# Reworking an antibody against an Acidobacteriota antitoxin domain

The target was an Acidobacteriota protein containing an antitoxin Xre/MbcA/ParS-like toxin-binding domain. Its site combined the N-terminal tail, hydrophobic helical surfaces and a polar loop.

Target sequence: MTSPAAVARLVPVIAHAVAVFGDEQKATHWLSTPLPLLDNRAPAELLVTDDGIELVERTLTRIEHNIPS

Starting antibody Fv: VH: EVQLLESGGGLVQPGGSLRLSCAASGIDDIDDYSMYWVRQAPGKGLEWIGSIQGILFVTTYYADSAKGRFTISRDNSKNTLYLQMNSLRAEDTAVYYCARNHGSSPDAMGLWGQGTLVTVSS VL: DIQMTQSPSSLSASVGDRVTITCQASESISSNSLAWYQQKPGKAPKLLIYRASTLESGVPSRFSGSGSGTDFTLTISSLQPEDFATYYCQQRYSPPGPHWTFGGGTKVEIK

Numbering runs sequentially along each chain. Antibody residues are marked VH or VL, and unmarked residues belong to the target. All structures and outcomes were computed, and none was confirmed by experiment.

At the start, VH CDR-H1 met the tail from Met1 to Ser3, while CDR-H2 lay against helical residues including Leu10, Leu31 and Leu47. CDR-H3 and the VL loops engaged Asp39, Asn40, Arg41 and nearby Glu45. Each candidate was built from, and compared with, the best design so far.

## VH P106S

VH P106S was predicted to leave binding about the same. The CDR-H3 proline had rested against Arg41, whereas serine only brushed it and its neighbours, so that packing seemed to contribute little. The starting design stayed.

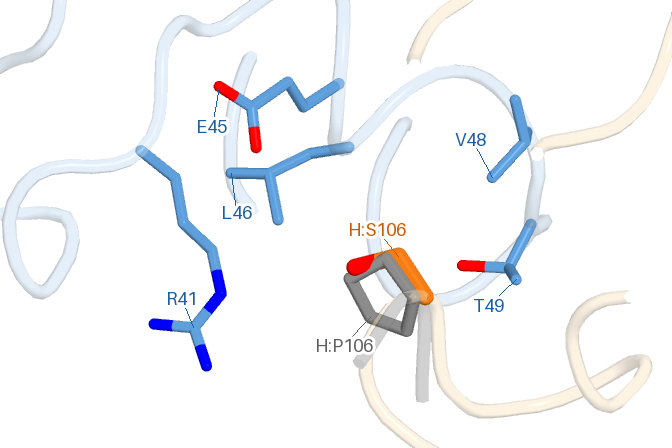
VH P106S near Arg41, Glu45 and Val48, with the old side chain gray, the new one orange and target residues blue. Each close-up shows one of several predicted models, with close polar atoms joined by dashes; the description keeps to bonds found in a majority of the models.

## VH N101S

Shortening a CDR-H3 side chain with VH N101S was predicted to weaken binding, and it was dropped. No reliable pose emerged. The asparagine had only grazed Val48 and Thr49, so its contacts did not explain the loss.

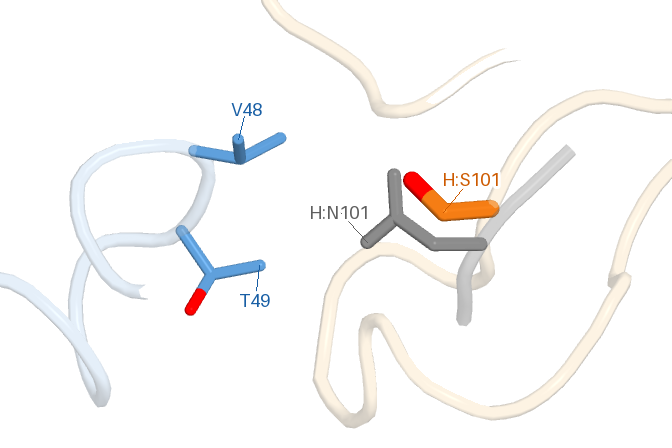
VH N101S beside Val48 and Thr49.

## VH D31N + VL R92Y

Together, VH D31N + VL R92Y were predicted to weaken binding and were discarded. The pose became uncertain. VH Asp31 had touched Met1 and Thr2, while VL Arg92 had hydrogen-bonded to the Asn40 backbone and formed a salt bridge with Glu45. Tyrosine cannot supply that positive charge, though either swap could have been responsible.

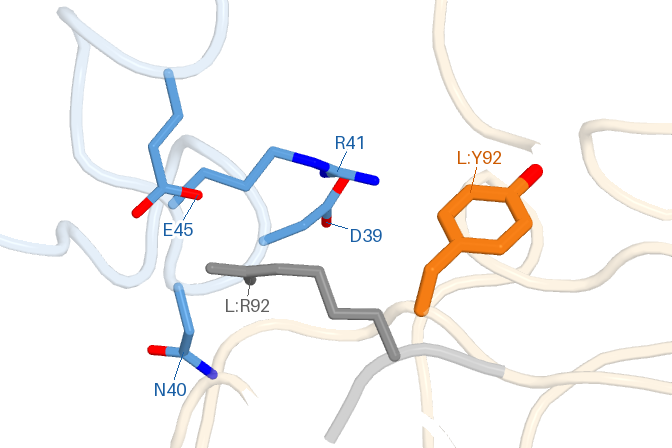
VL R92Y laid onto the earlier pose, near Asn40, Arg41 and Glu45.

## VL S33L

VL S33L was predicted to strengthen binding and became the best design so far. The CDR-L1 serine had made no lasting contact, but leucine reached Asp39 and Arg41. Charged residues have nonpolar carbons too, and covering them plausibly helped. VH Pro106 also gained packing against Leu46 and Val48, although VL Arg92 lost its bond to Asn40.

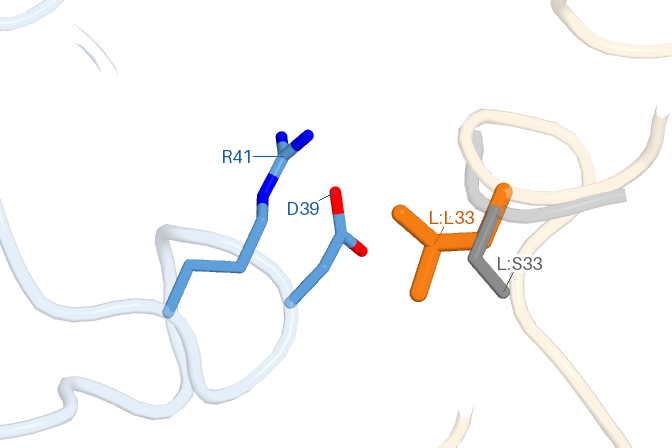
VL S33L beside Asp39 and Arg41.

## VH D32Y + VL R92Q

The candidate carrying VH D32Y + VL R92Q was predicted to weaken binding sharply and was set aside. It could not be placed with confidence. VH Asp32 had hydrogen-bonded to both the backbone and side chain of Ser3, an arrangement a bulky ring would struggle to copy. Glutamine, meanwhile, lacked the charge to pair with Glu45.

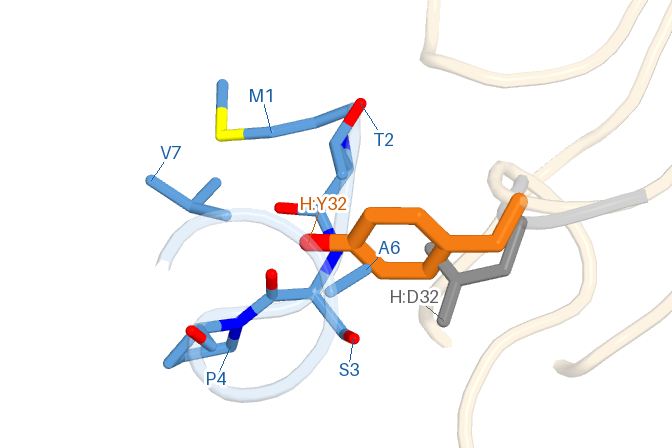
VH D32Y laid onto the earlier pose, near Thr2, Ser3 and Ala6.

## VH G54F + VL R92S

VH G54F + VL R92S were predicted to weaken binding greatly and were not kept. No dependable pose was found. VH Gly54 had sat just within reach of Ala44 and Val48, perhaps leaving no room for a ring, and serine again removed the charge that paired with Glu45.

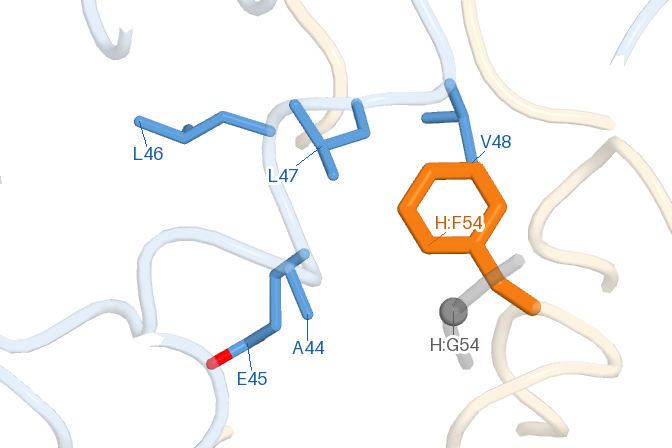
VH G54F laid onto the earlier pose, near Ala44 and Val48.

## VL L33N

Making the new leucine polar, with VL L33N, was predicted to weaken binding, so leucine stayed. Asparagine gained a hydrogen bond to Arg41 but gave up the packing there and on Asp39, while VH Pro106 lost its packing on Leu46, Val48 and Thr49. An exposed hydrogen bond competes with water, and here it seemed worth less than nonpolar contact.

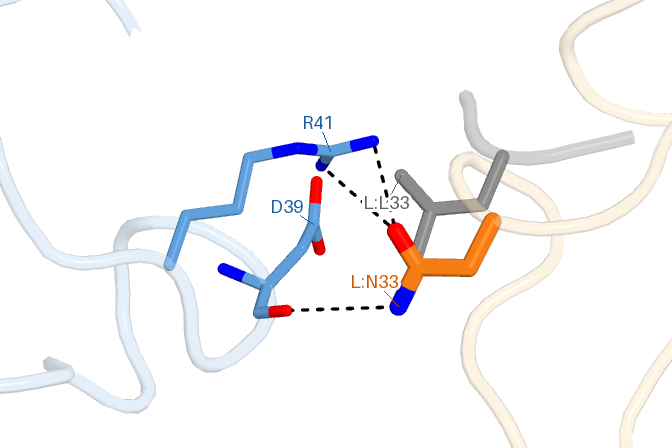
VL L33N beside Asp39 and Arg41.

## VH S34H + VL S94T

VH S34H + VL S94T were predicted to strengthen binding greatly, and both were carried forward. In CDR-H1, serine had scarcely reached Val48, whereas histidine packed against Val48 and Glu45 and hydrogen-bonded to the Glu45 backbone. Its ring offers both a flat surface and polar nitrogens. In CDR-L3, threonine preserved serine's bond to the Asn40 backbone. This candidate alone could not apportion the gain.

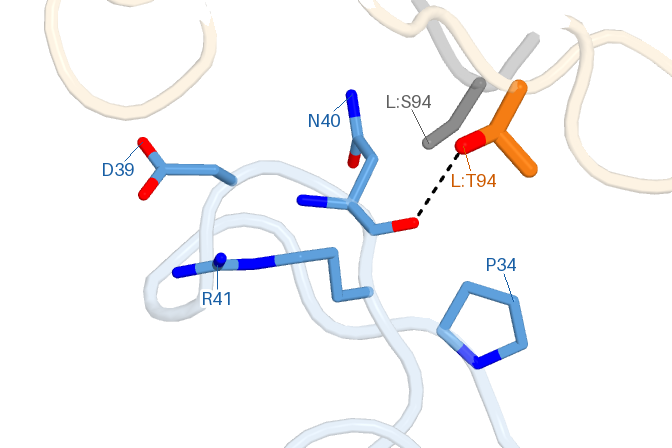
VL S94T near Pro34, Asn40 and Arg41.

## VH I55L + VL N32D

With VH I55L + VL N32D, predicted binding hardly changed, and neither was adopted. Leucine kept isoleucine's hydrophobic contacts with Leu10, Leu47 and Val48, and traded a backbone hydrogen bond to Thr2 for packing. The new VL aspartate replaced a hydrogen bond to Asp39 with neighbouring negative charges. That was either tolerated or offset by the leucine.

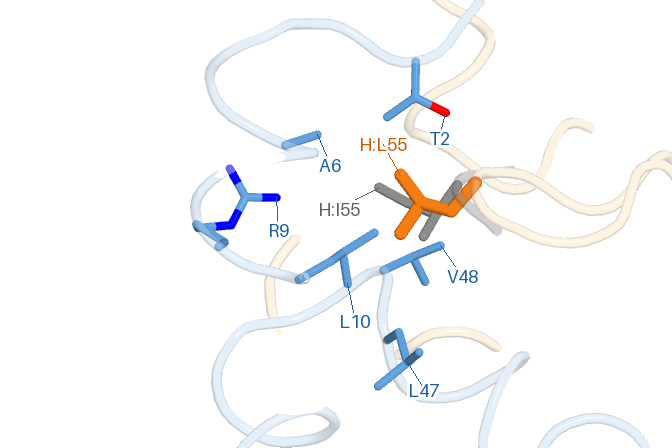
VH I55L among Thr2, Leu10, Leu47 and Val48.

## VH P106V + VH D107S

Two CDR-H3 swaps, VH P106V + VH D107S, were predicted to weaken binding substantially and were dropped. Valine retained contact with Leu46 and Val48, though not Thr49, while serine gave up aspartate's salt bridge to Arg41. The lost charge was a plausible cause, but removing proline may also have loosened the loop.

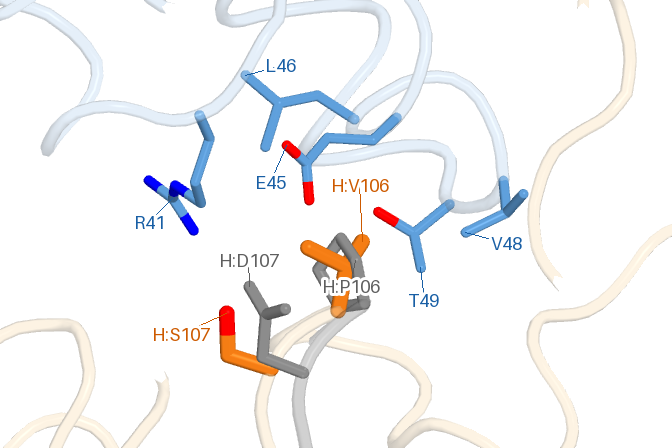
VH P106V + VH D107S near Arg41, Leu46, Val48 and Thr49.

## VH I55M + VL R92S

VH I55M + VL R92S were predicted to weaken binding severely and were discarded. The pose was again unresolved. Flexible methionine may have fitted Leu10, Leu47 and Val48 less well than isoleucine. However, every candidate lacking VL Arg92 had lost its pose, which pointed to the Glu45 salt bridge, although that arginine was never swapped alone.

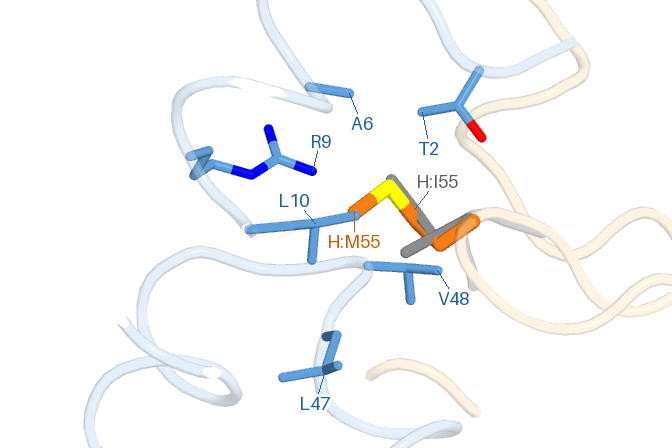
VH I55M laid onto the earlier pose, near Leu10, Leu47 and Val48.

## VH D29S + VH D107E

The pair VH D29S + VH D107E was predicted to strengthen binding and became the best design so far. In CDR-H1, aspartate had only skimmed Ser3, but serine packed against it and hydrogen-bonded to the Met1 backbone. In CDR-H3, the longer glutamate kept the Arg41 salt bridge without sitting close to the like-charged Glu45. Either could have helped.

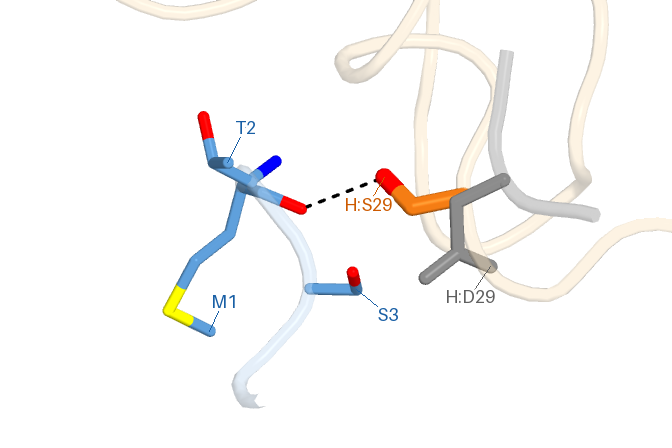
VH D29S beside Met1, Thr2 and Ser3.

## VH L56Q + VL N32D

VH L56Q + VL N32D were predicted to weaken binding markedly and were not retained. The CDR-H2 leucine had nestled against Leu31 and Leu47, whereas polar glutamine merely grazed Ile14. The VL aspartate again faced Asp39. Because that swap had appeared earlier without net harm, lost hydrophobic packing was the likelier cause.

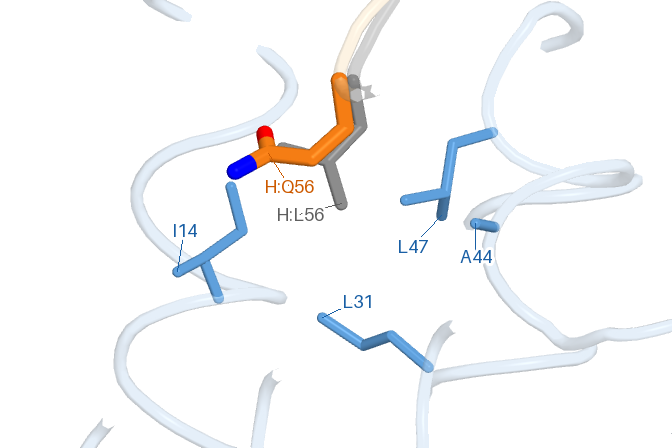
VH L56Q near Ile14, Leu31 and Leu47.

## VH Q53P

On its own, VH Q53P was predicted to weaken binding greatly, so glutamine stayed. It had made only a marginal contact with Glu45, and proline made no steady one. Yet VH Ser29, VH Asp31 and VH Ile55 each lost a contact with the target's tail, suggesting that proline's constrained backbone disturbed CDR-H2 and the adjacent loop.

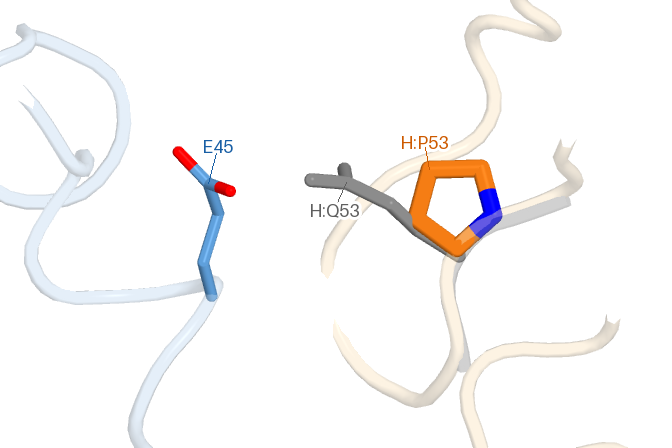
VH Q53P near Glu45.

## VL T94S

The reversion VL T94S left predicted binding essentially unchanged, and threonine was retained. Serine lost a contact with Pro34 but kept the bond to the Asn40 backbone. Threonine's methyl group thus appeared dispensable, implying that VH His34 had supplied most of the earlier joint gain.

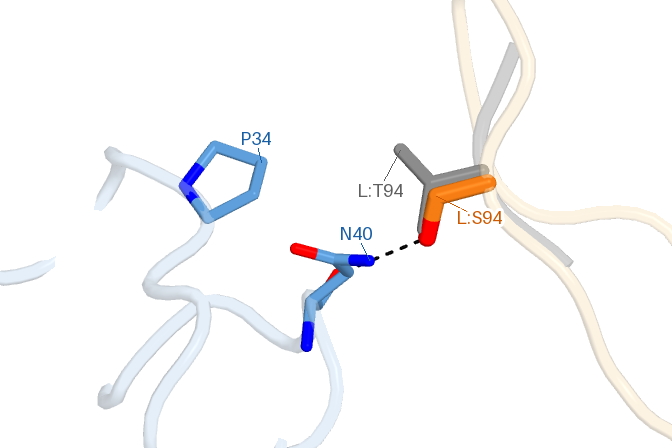
VL T94S beside Pro34 and Asn40.

## VH D32T

VH D32T was predicted to weaken binding and was dropped. Threonine touched Ala6 but lost aspartate's hydrogen bonds to Ser3, and both VH Ser29 and VH Asp31 lost their bonds to Met1. The carboxylate probably helped hold the tail in place for its neighbours.

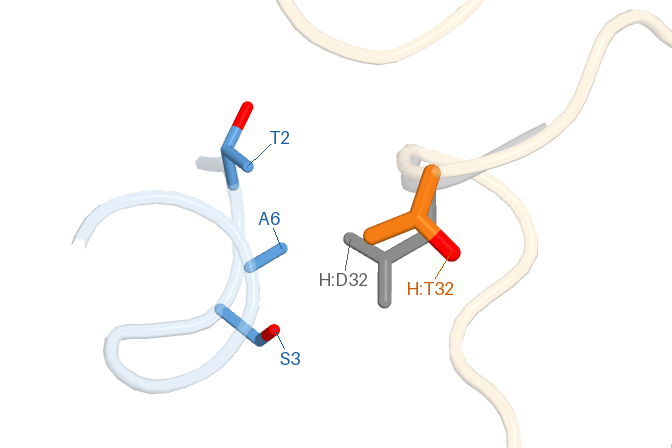
VH D32T near Thr2, Ser3 and Ala6.

## VH H34P

A proline in CDR-H1, VH H34P, was predicted to weaken binding drastically, so histidine stayed. No trustworthy pose remained. Proline could not reproduce histidine's hydrogen bond to Glu45, and since serine had supported a pose here, backbone distortion probably added to the damage.

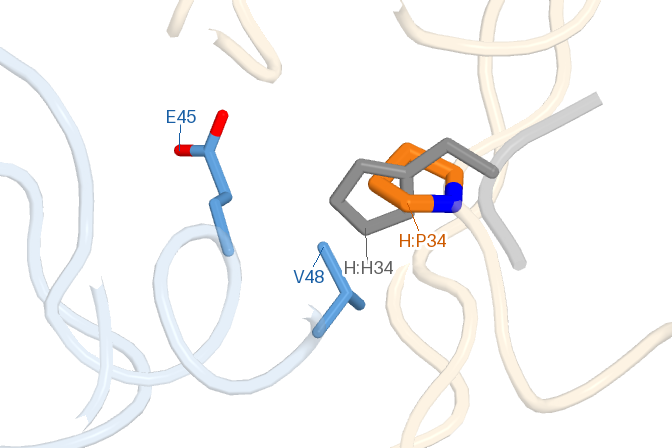
VH H34P laid onto the earlier pose, near Glu45 and Val48.

## VH D31N + VH G103V

VH D31N + VH G103V were predicted to make little difference to binding and were not adopted. Asparagine still rested against Met1, without aspartate's hydrogen bond, and the CDR-H3 valine, like glycine, only skirted Thr49. This apparent tolerance cast further suspicion on VL R92Y, the earlier partner of VH D31N.

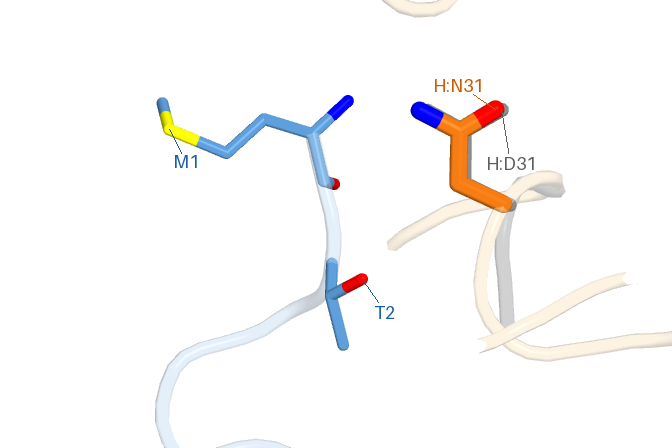
VH D31N beside Met1 and Thr2.

## The final design

The best design overall carried VH D29S + VH S34H + VH D107E and VL S33L + VL S94T. It was predicted to bind far more strongly than the start, with a confidently modelled interface.

Final antibody Fv: VH: EVQLLESGGGLVQPGGSLRLSCAASGIDSIDDYHMYWVRQAPGKGLEWIGSIQGILFVTTYYADSAKGRFTISRDNSKNTLYLQMNSLRAEDTAVYYCARNHGSSPEAMGLWGQGTLVTVSS VL: DIQMTQSPSSLSASVGDRVTITCQASESISSNLLAWYQQKPGKAPKLLIYRASTLESGVPSRFSGSGSGTDFTLTISSLQPEDFATYYCQQRYTPPGPHWTFGGGTKVEIK

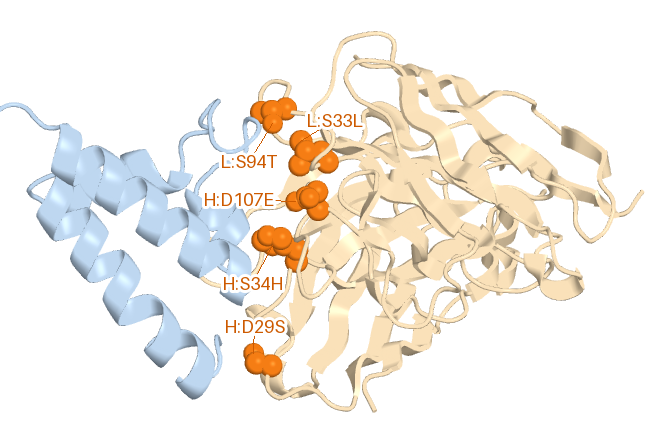
The final complex, with the target pale blue, the antibody pale orange and the changed side chains as orange spheres.

## What this target wants from a binder

On the helical surfaces, the predictions favored hydrophobic side chains: isoleucine or leucine at VH 55 against Leu10, Leu47 and Val48, and leucine at VH 56 against Leu31 and Leu47. VH Phe57 packed alongside them but was never varied. Histidine at VH 34 joined packing with a bond to the Glu45 backbone.

Around the polar loop, they favored complementary charges, with VL Arg92 facing Glu45 and an acidic residue at VH 107 facing Arg41, although neither position was changed alone. Leucine suited VL 33 better than a small polar residue, and serine or threonine served at VL 94. At the tail, they favored VH Asp32 bonded to Ser3, with VH Ser29 a possible help.

The predictions argued against proline at VH 34 or VH 53 and against serine at VH 101. Less certainly, they also disfavored bulk at VH 54, a polar residue at VH 56, and removing either salt bridge.